Designing a minibinder for the CopZ zinc binding domain-containing protein of Rhodospirillaceae bacterium

Target sequence (possibly one domain of the protein): MTEDSHSCCSSTPKTQPKKLPCPSHGGNCNEVALSTLNQHIKQPWELGFHDRRYFFCDDAACDVVYFADDGWQAGQGDVRTPVGQKDATGAATLCYCFGVTRRDVLADPAIKKYVMDQTKNKACACSTQNPSGLCCLKNFPK

Starting binder: GEERRYRRREKKLEIIQMIRQMIYLIREFLEEARNMPDEERKKYIKKFIRFLIRQLKLIIELLEEQ

In silico complex, binder last:
């Protein structure tokens, strides 16, 4: 019975790192769910079916958006969703659930509190709508 | 309790969004497949159907975890 992803790695399955370095810029990146990835990749039916972990690169200067622990990667050209972490302009999306841009937050600071209240009440779907799969509040200026 | 109720609402919203995305992807796929030669299109359709089946299985698993 071959239940392993890599038969050579079946001896120590625990303590997988939570983060992996981006293959391009080298910084540590958070894991992202396949369900999130499938929302944002242009042609997810072309990905194939791999038993691998996916990660999101949040570095503003890096073209890599997603990568996997087996060397697969996707750049901005492979992603349908404008990635706000890669956009320095006021048009950058900070919250995908409510369509909040950087410009919106700078013009009206009360928007951050509104989004905070909504996320506390679980009235958003950040895990799939945000390309990072993370809470969008981390994208807001402090 | 109340935390469990909030978690169930969040998962329902996620499932709805996954279904909406599948509808969008179906439309986009049909546009691309229309322009393909018959033999290439048949192979492309099989690949897409396998993807859809996998997505539906993931949705069912999420519902059963409720």
């Amino acid at each position: 019975m071959t239940e392993d992803s890599h038969s050579c790695c079946s001896s120590t399955p625990k303590t997988q790192p939570k983060k992996l370095p981006c293959p391009s810029h080298g910084g540590n990146c958070n894991e992202v769910a396949l369900s999130t990835l499938n929302q944002h990749i242009k042609q997810p039916w072309e990905l194939g079916f791999h038993d691998r972990r996916y990660f999101f690169c949040d570095d503003a200067a890096c073209d890599v958006v997603y990568f996997a622990d087996d060397g697969w990667q996707a750049g901005q050209g492979d992603v349908r969703t404008p990635v706000g972490q890669k956009d320095a302009t006021g048009a950058a999306t900070l919250c995908y659930c409510f369509g909040v841009t950087r410009r919106d937050v700078l013009a009206d600071p009360a928007i951050k509190k509104y989004v905070m209240d909504q996320t506390k009440n679980k009235a958003c779907a950040c895990s799939t709508q945000n390309p990072s799969g993370l809470c969008c509040l981390k994208n807001f200026p402090k | 309790g109340e935390e469990r109720r909030y978690r169930r609402r969040e998962k329902k919203l996620e499932i709805i969004q996954m279904i909406r995305q599948m509808i969008y992807l179906i439309r986009e796929f049909l546009e691309e497949a229309r322009n393909m030669p018959d033999e290439e299109r048949k192979k492309y359709i099989k690949k897409f159907i396998r993807f859809l089946i996998r997505q539906l299985k993931l949705i069912i698993e999420l519902l059963e975890e409720q």

All structures and binding effects here are a model's predictions, plausible guesses rather than measurements.

1. Does L13A + M18E + F48N compromise predicted binding relative to the starting binder, the first incumbent? Yes, it does. Binder L13 rests against target A123, M18 grazes S35 and Q39, and F48 lies against W45. The variant has no reliable docked structure. Removing hydrophobic bulk may be responsible, but the replacements cannot be judged separately.

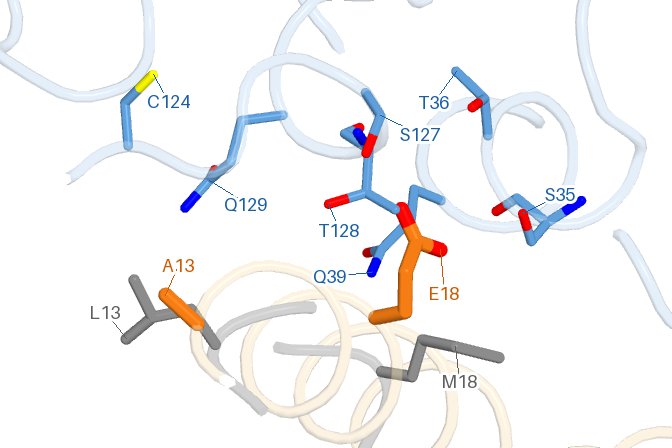
L13A and M18E are overlaid on the earlier pose near target S35, Q39, C124 and T128, with old side chains gray, new ones orange and target residues blue. Only one of the repeated predictions is pictured each time, with dashes for its possible hydrogen bonds; a bond that most other predictions lack is treated as absent in the text.

2. Gain, loss or no change in predicted binding from Y6L + E10H + Q17S? A large gain. Binder L6 touches target N121 as well as K122. H10 trades a salt bridge with K122 for packing against K122 and C124 and a hydrogen bond to the C124 backbone. S17 keeps the hydrogen bond to Q129 and adds Q39 and T128. Shorter side chains may let the first helix settle closer, though no single replacement can take the credit. This design becomes the incumbent.

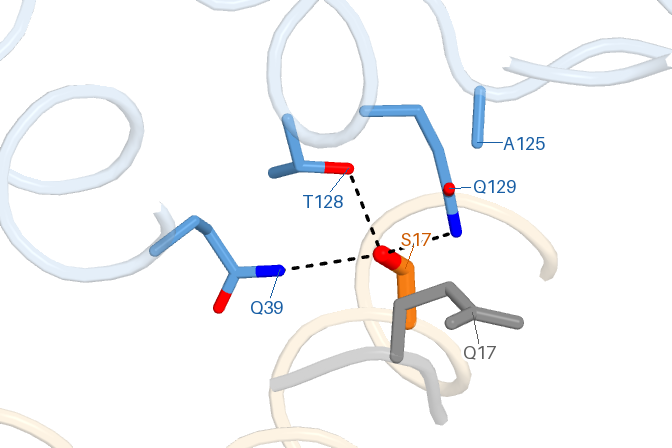
Q17S is shown with target Q39, A125, T128 and Q129.

3. Does E14Q + F29W + F48Y do anything to predicted binding? Yes, it weakens it greatly. In the incumbent, binder E14 hydrogen-bonds to the side chains and backbone of target S127 and T128, while F29 and F48 lie against W45. The model cannot place the variant with confidence, and either site could be the cause.

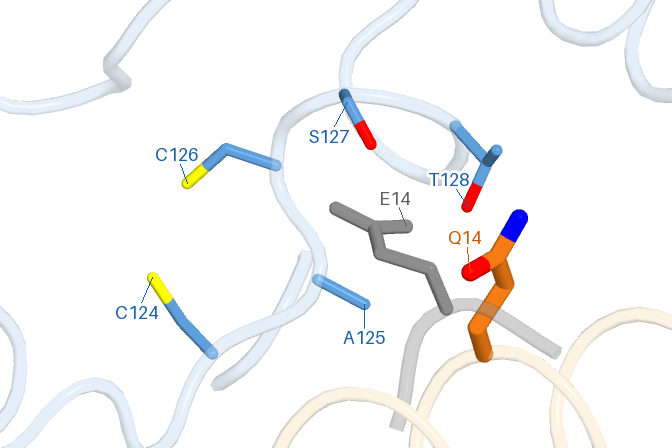
E14Q is shown beside target A125, S127 and T128.

4. Is K47L a predicted improvement or regression over the incumbent? A regression. Binder K47 forms a salt bridge with target E46, whereas leucine only brushes W45. Binder Y44 also shifts a hydrogen bond from target Q43 to E46. The lost charge pairing probably explains the drop.

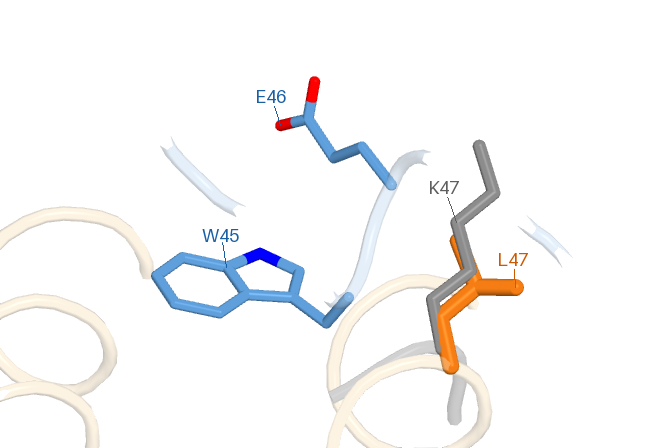
K47L is shown with target W45 and E46.

5. Does Q21K compromise predicted binding? Yes, severely. Like the glutamine, binder K21 lies against target Q39 and bonds to its backbone. Farther along, however, binder H10 loses its packing on C124, and E14 its bonds to the S127 and T128 backbone. A long cation near target R80 may unsettle the helix, although the local contacts do not explain the loss.

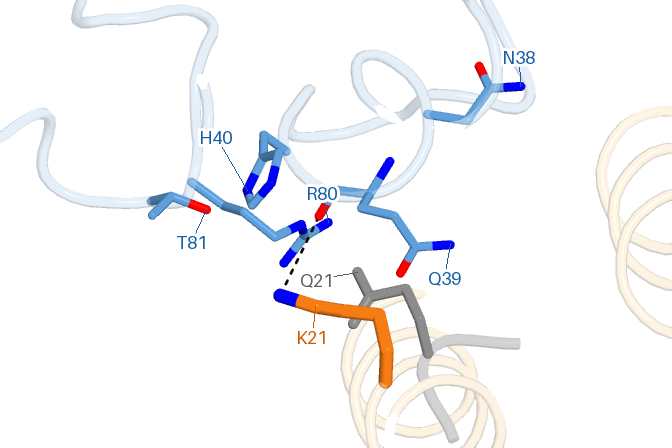
Q21K is shown near target N38, Q39 and R80.

6. Gain, loss or no change from L6A + Q21S + K47E? A large predicted loss. Binder A6 hardly reaches target K122, and S21 still touches Q39 but no longer bonds to its backbone. E47 replaces the salt bridge to target E46 with a like charge, which is presumably unfavorable. New contacts from binder E28 to Q43 and W45 do not compensate.

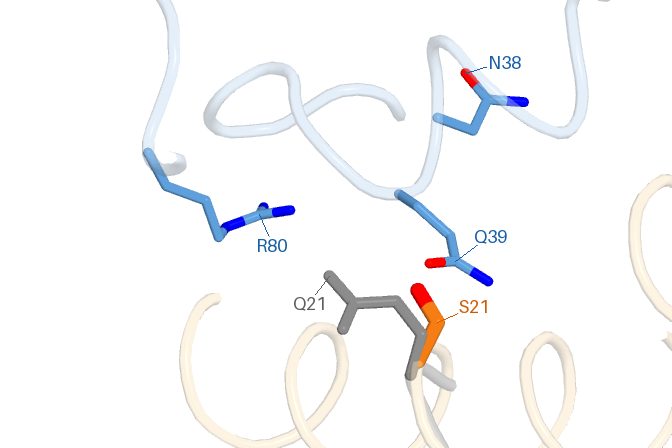
Q21S is shown near target N38, Q39 and R80.

7. Does E14Q alone affect predicted binding at all? Yes, it weakens it sharply. No dependable pose remains, so this replacement could by itself account for design 3. Glutamine is about the size of glutamate, which suggests that the hydroxyl and backbone NH groups of target S127 and T128 need a charged hydrogen-bond acceptor.

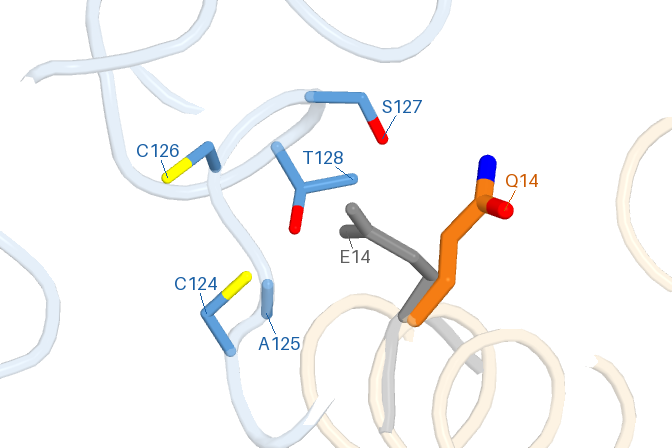
E14Q is overlaid on the earlier pose beside target A125, S127 and T128.

8. Is M18I + P37S + Y44S expected to be an improvement or a regression? A large regression. Binder Y44 lies against target W45 and hydrogen-bonds to it and Q43, while serine only skims E46. I18 gives up the methionine's contact with T128, and binder loop position 37 has no steady target contact either way. Losing the tyrosine is a plausible cause, but it is not isolated.

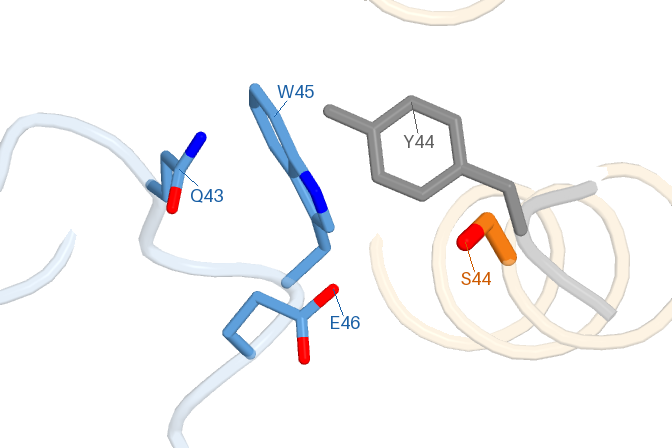
Y44S is shown with target Q43, W45 and E46.

9. Does S17A compromise predicted binding? Yes, it does. Binder S17 hydrogen-bonds to target Q39, T128 and Q129, whereas alanine makes only glancing contacts. The residues differ by just a hydroxyl, so smallness alone seems insufficient in this polar spot.

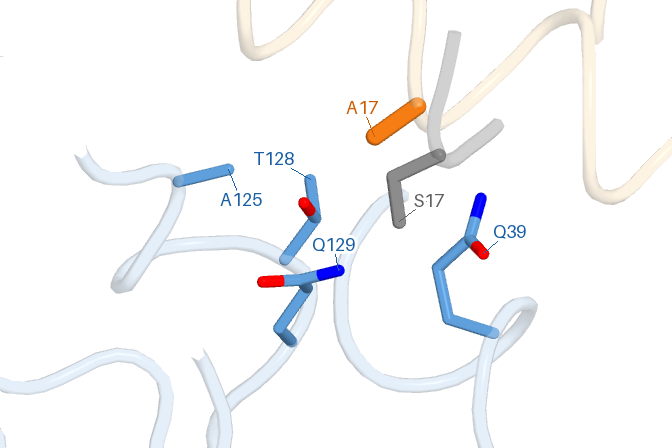
S17A is shown with target Q39, A125, T128 and Q129.

10. Gain, loss or no change from Y44A + F48I + R54M? A large predicted loss. Binder Y44 and F48 both contact target W45, and R54 rests on F49 while bonding to the G48 backbone. The variant has no trustworthy pose. Stripping aromatic rings from around the tryptophan may matter, as may removing the arginine's hydrogen-bond donors.

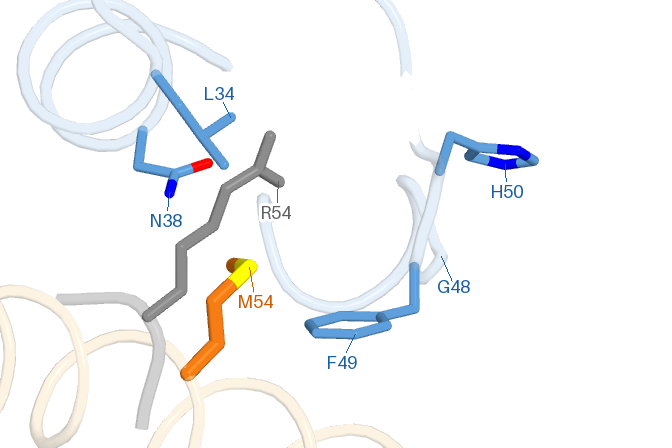
R54M is shown near target L34, G48 and F49.

11. Does E14A do anything to predicted binding? Yes, it weakens it greatly. Alanine cannot supply the hydrogen bonds that binder E14 makes to target S127 and T128, and the model again finds no convincing placement. Together with E14Q, this points to the carboxylate as an anchor.

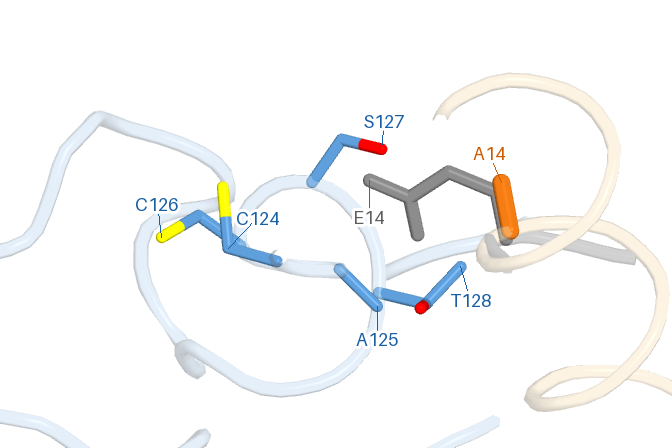
E14A is overlaid on the earlier pose beside target A125, S127 and T128.

12. Is S17K + E32Q + Y44H a predicted improvement or regression? A large regression. In the incumbent, binder S17 bonds to target Q39, T128 and Q129, E32 to Q43, and Y44 to Q43 and W45. The variant's pose is too uncertain to read. Lysine may be too long for the serine's niche, but the other replacements could also contribute.

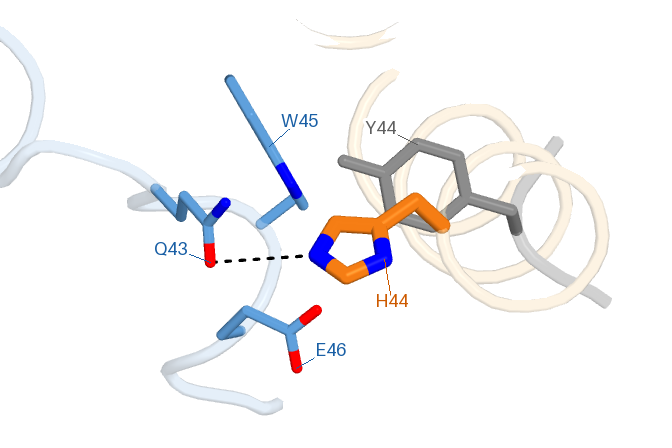
Y44H is shown with target Q43, W45 and E46.

13. Does Q21N compromise predicted binding? No, it is an improvement. Binder Q21 bonds to the backbone of target Q39, whereas N21 bonds to the N38 backbone and to Q39 and R80. The shorter amide seems better positioned to link these polar groups, even though binder Y24 loses its hydrogen bond to R80 and E28 its salt bridge. N21 is carried into the new incumbent.

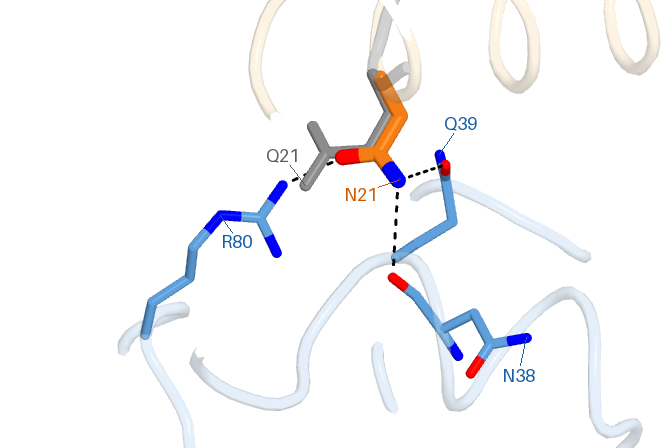
Q21N is shown with target N38, Q39 and R80.

14. Gain, loss or no change from S17A + M18T + Q55S? A predicted loss. Binder A17 forfeits hydrogen bonds to target Q39 and T128, and S55 loses hold of N38. T18 exchanges packing against S35 and T128 for a bond to Q39. S17A was already harmful alone, so the result says little about the other replacements.

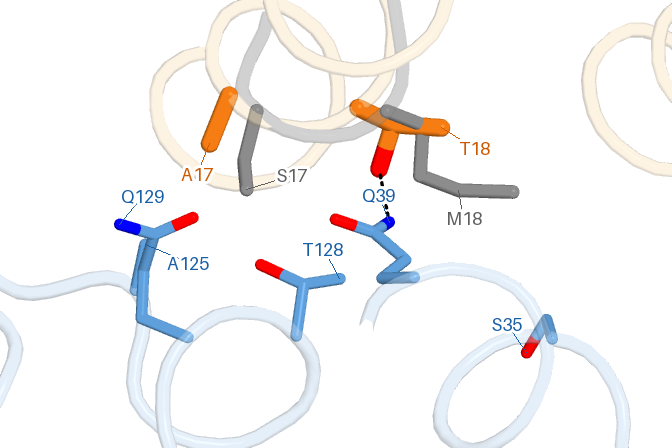
S17A and M18T are shown near target S35, Q39 and T128.

15. Does M18V do anything to predicted binding? Not really, it is about neutral. Binder M18 rests against target S35 and T128, while valine only grazes Q39 and T128. The methionine's packing therefore seems to contribute little. The incumbent stays, with M18.

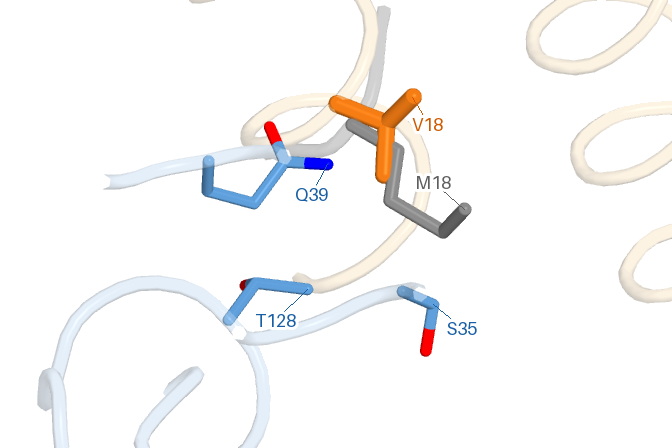
M18V is shown with target S35, Q39 and T128.

16. Is L6I + F29H + F51Y a predicted improvement or regression? A large regression. Binder L6 touches target N121 and K122, F29 lies against W45, and F51 nestles among N38, P44, W45 and F49. The variant cannot be docked with confidence. More polar rings may suit this largely hydrophobic patch poorly, though neither is tested alone.

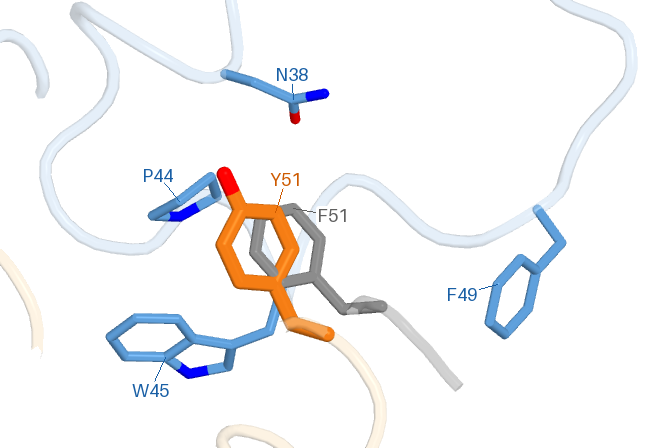
F51Y is shown with target N38, P44, W45 and F49.

17. Does L6K + R50F + Q55S compromise predicted binding? No, it improves it. Binder K6 keeps the leucine's contacts with target N121 and K122, and binder R9 gains one with A123. Yet F50 lacks the arginine's steady contact with F49, and S55 loses the hydrogen bond to N38. The contacts do not readily explain the gain. All three replacements are kept.

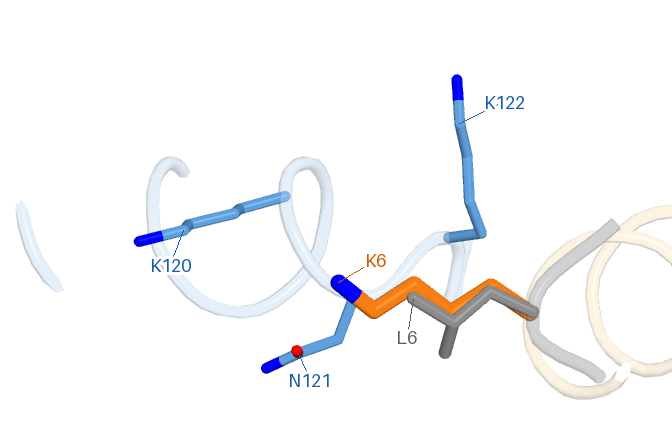
L6K is shown with target K120, N121 and K122.

Design 17 is the best overall, predicted to bind far better than the start and with a confidently modelled interface. It carries Y6K + E10H + Q17S + Q21N + R50F + Q55S.

Final binder: GEERRKRRRHKKLEIISMIRNMIYLIREFLEEARNMPDEERKKYIKKFIFFLIRSLKLIIELLEEQ

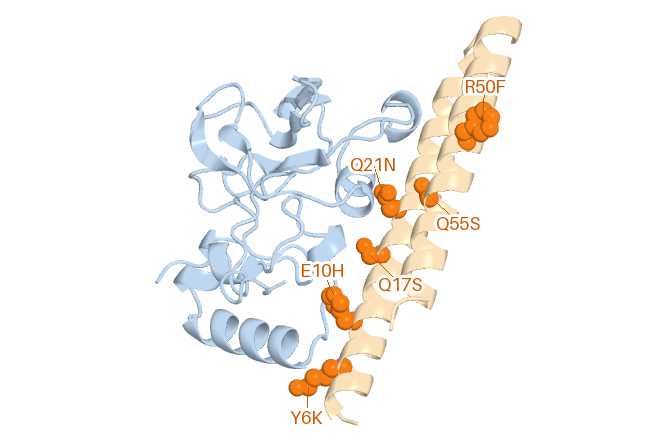
The final complex has the target in pale blue, the binder in pale orange and the side chains that differ from the start as orange spheres.

On the binder's first helix, the predictions favor precisely sized polar side chains. The clearest need is glutamate at 14, facing target S127 and T128. Serine at 17 supplies a hydroxyl for Q39 and T128, and asparagine at 21 links N38, Q39 and R80. H10 and L13 meet the target loop around C124, though their individual value is untested. Position 18 tolerates valine, and position 6 accommodates leucine or lysine.

Around target W45, the favored designs keep a hydrophobic and aromatic cluster of binder L25, F29, Y44, F48 and F51, with lysine at 47 to pair with target E46. Evidence for the cluster comes only from combined replacements. The predictions argue against removing the carboxylate at 14, the hydroxyl at 17 or the positive charge at 47, against lysine at 21 and, more tentatively, against shrinking the rings around W45 or making them more polar.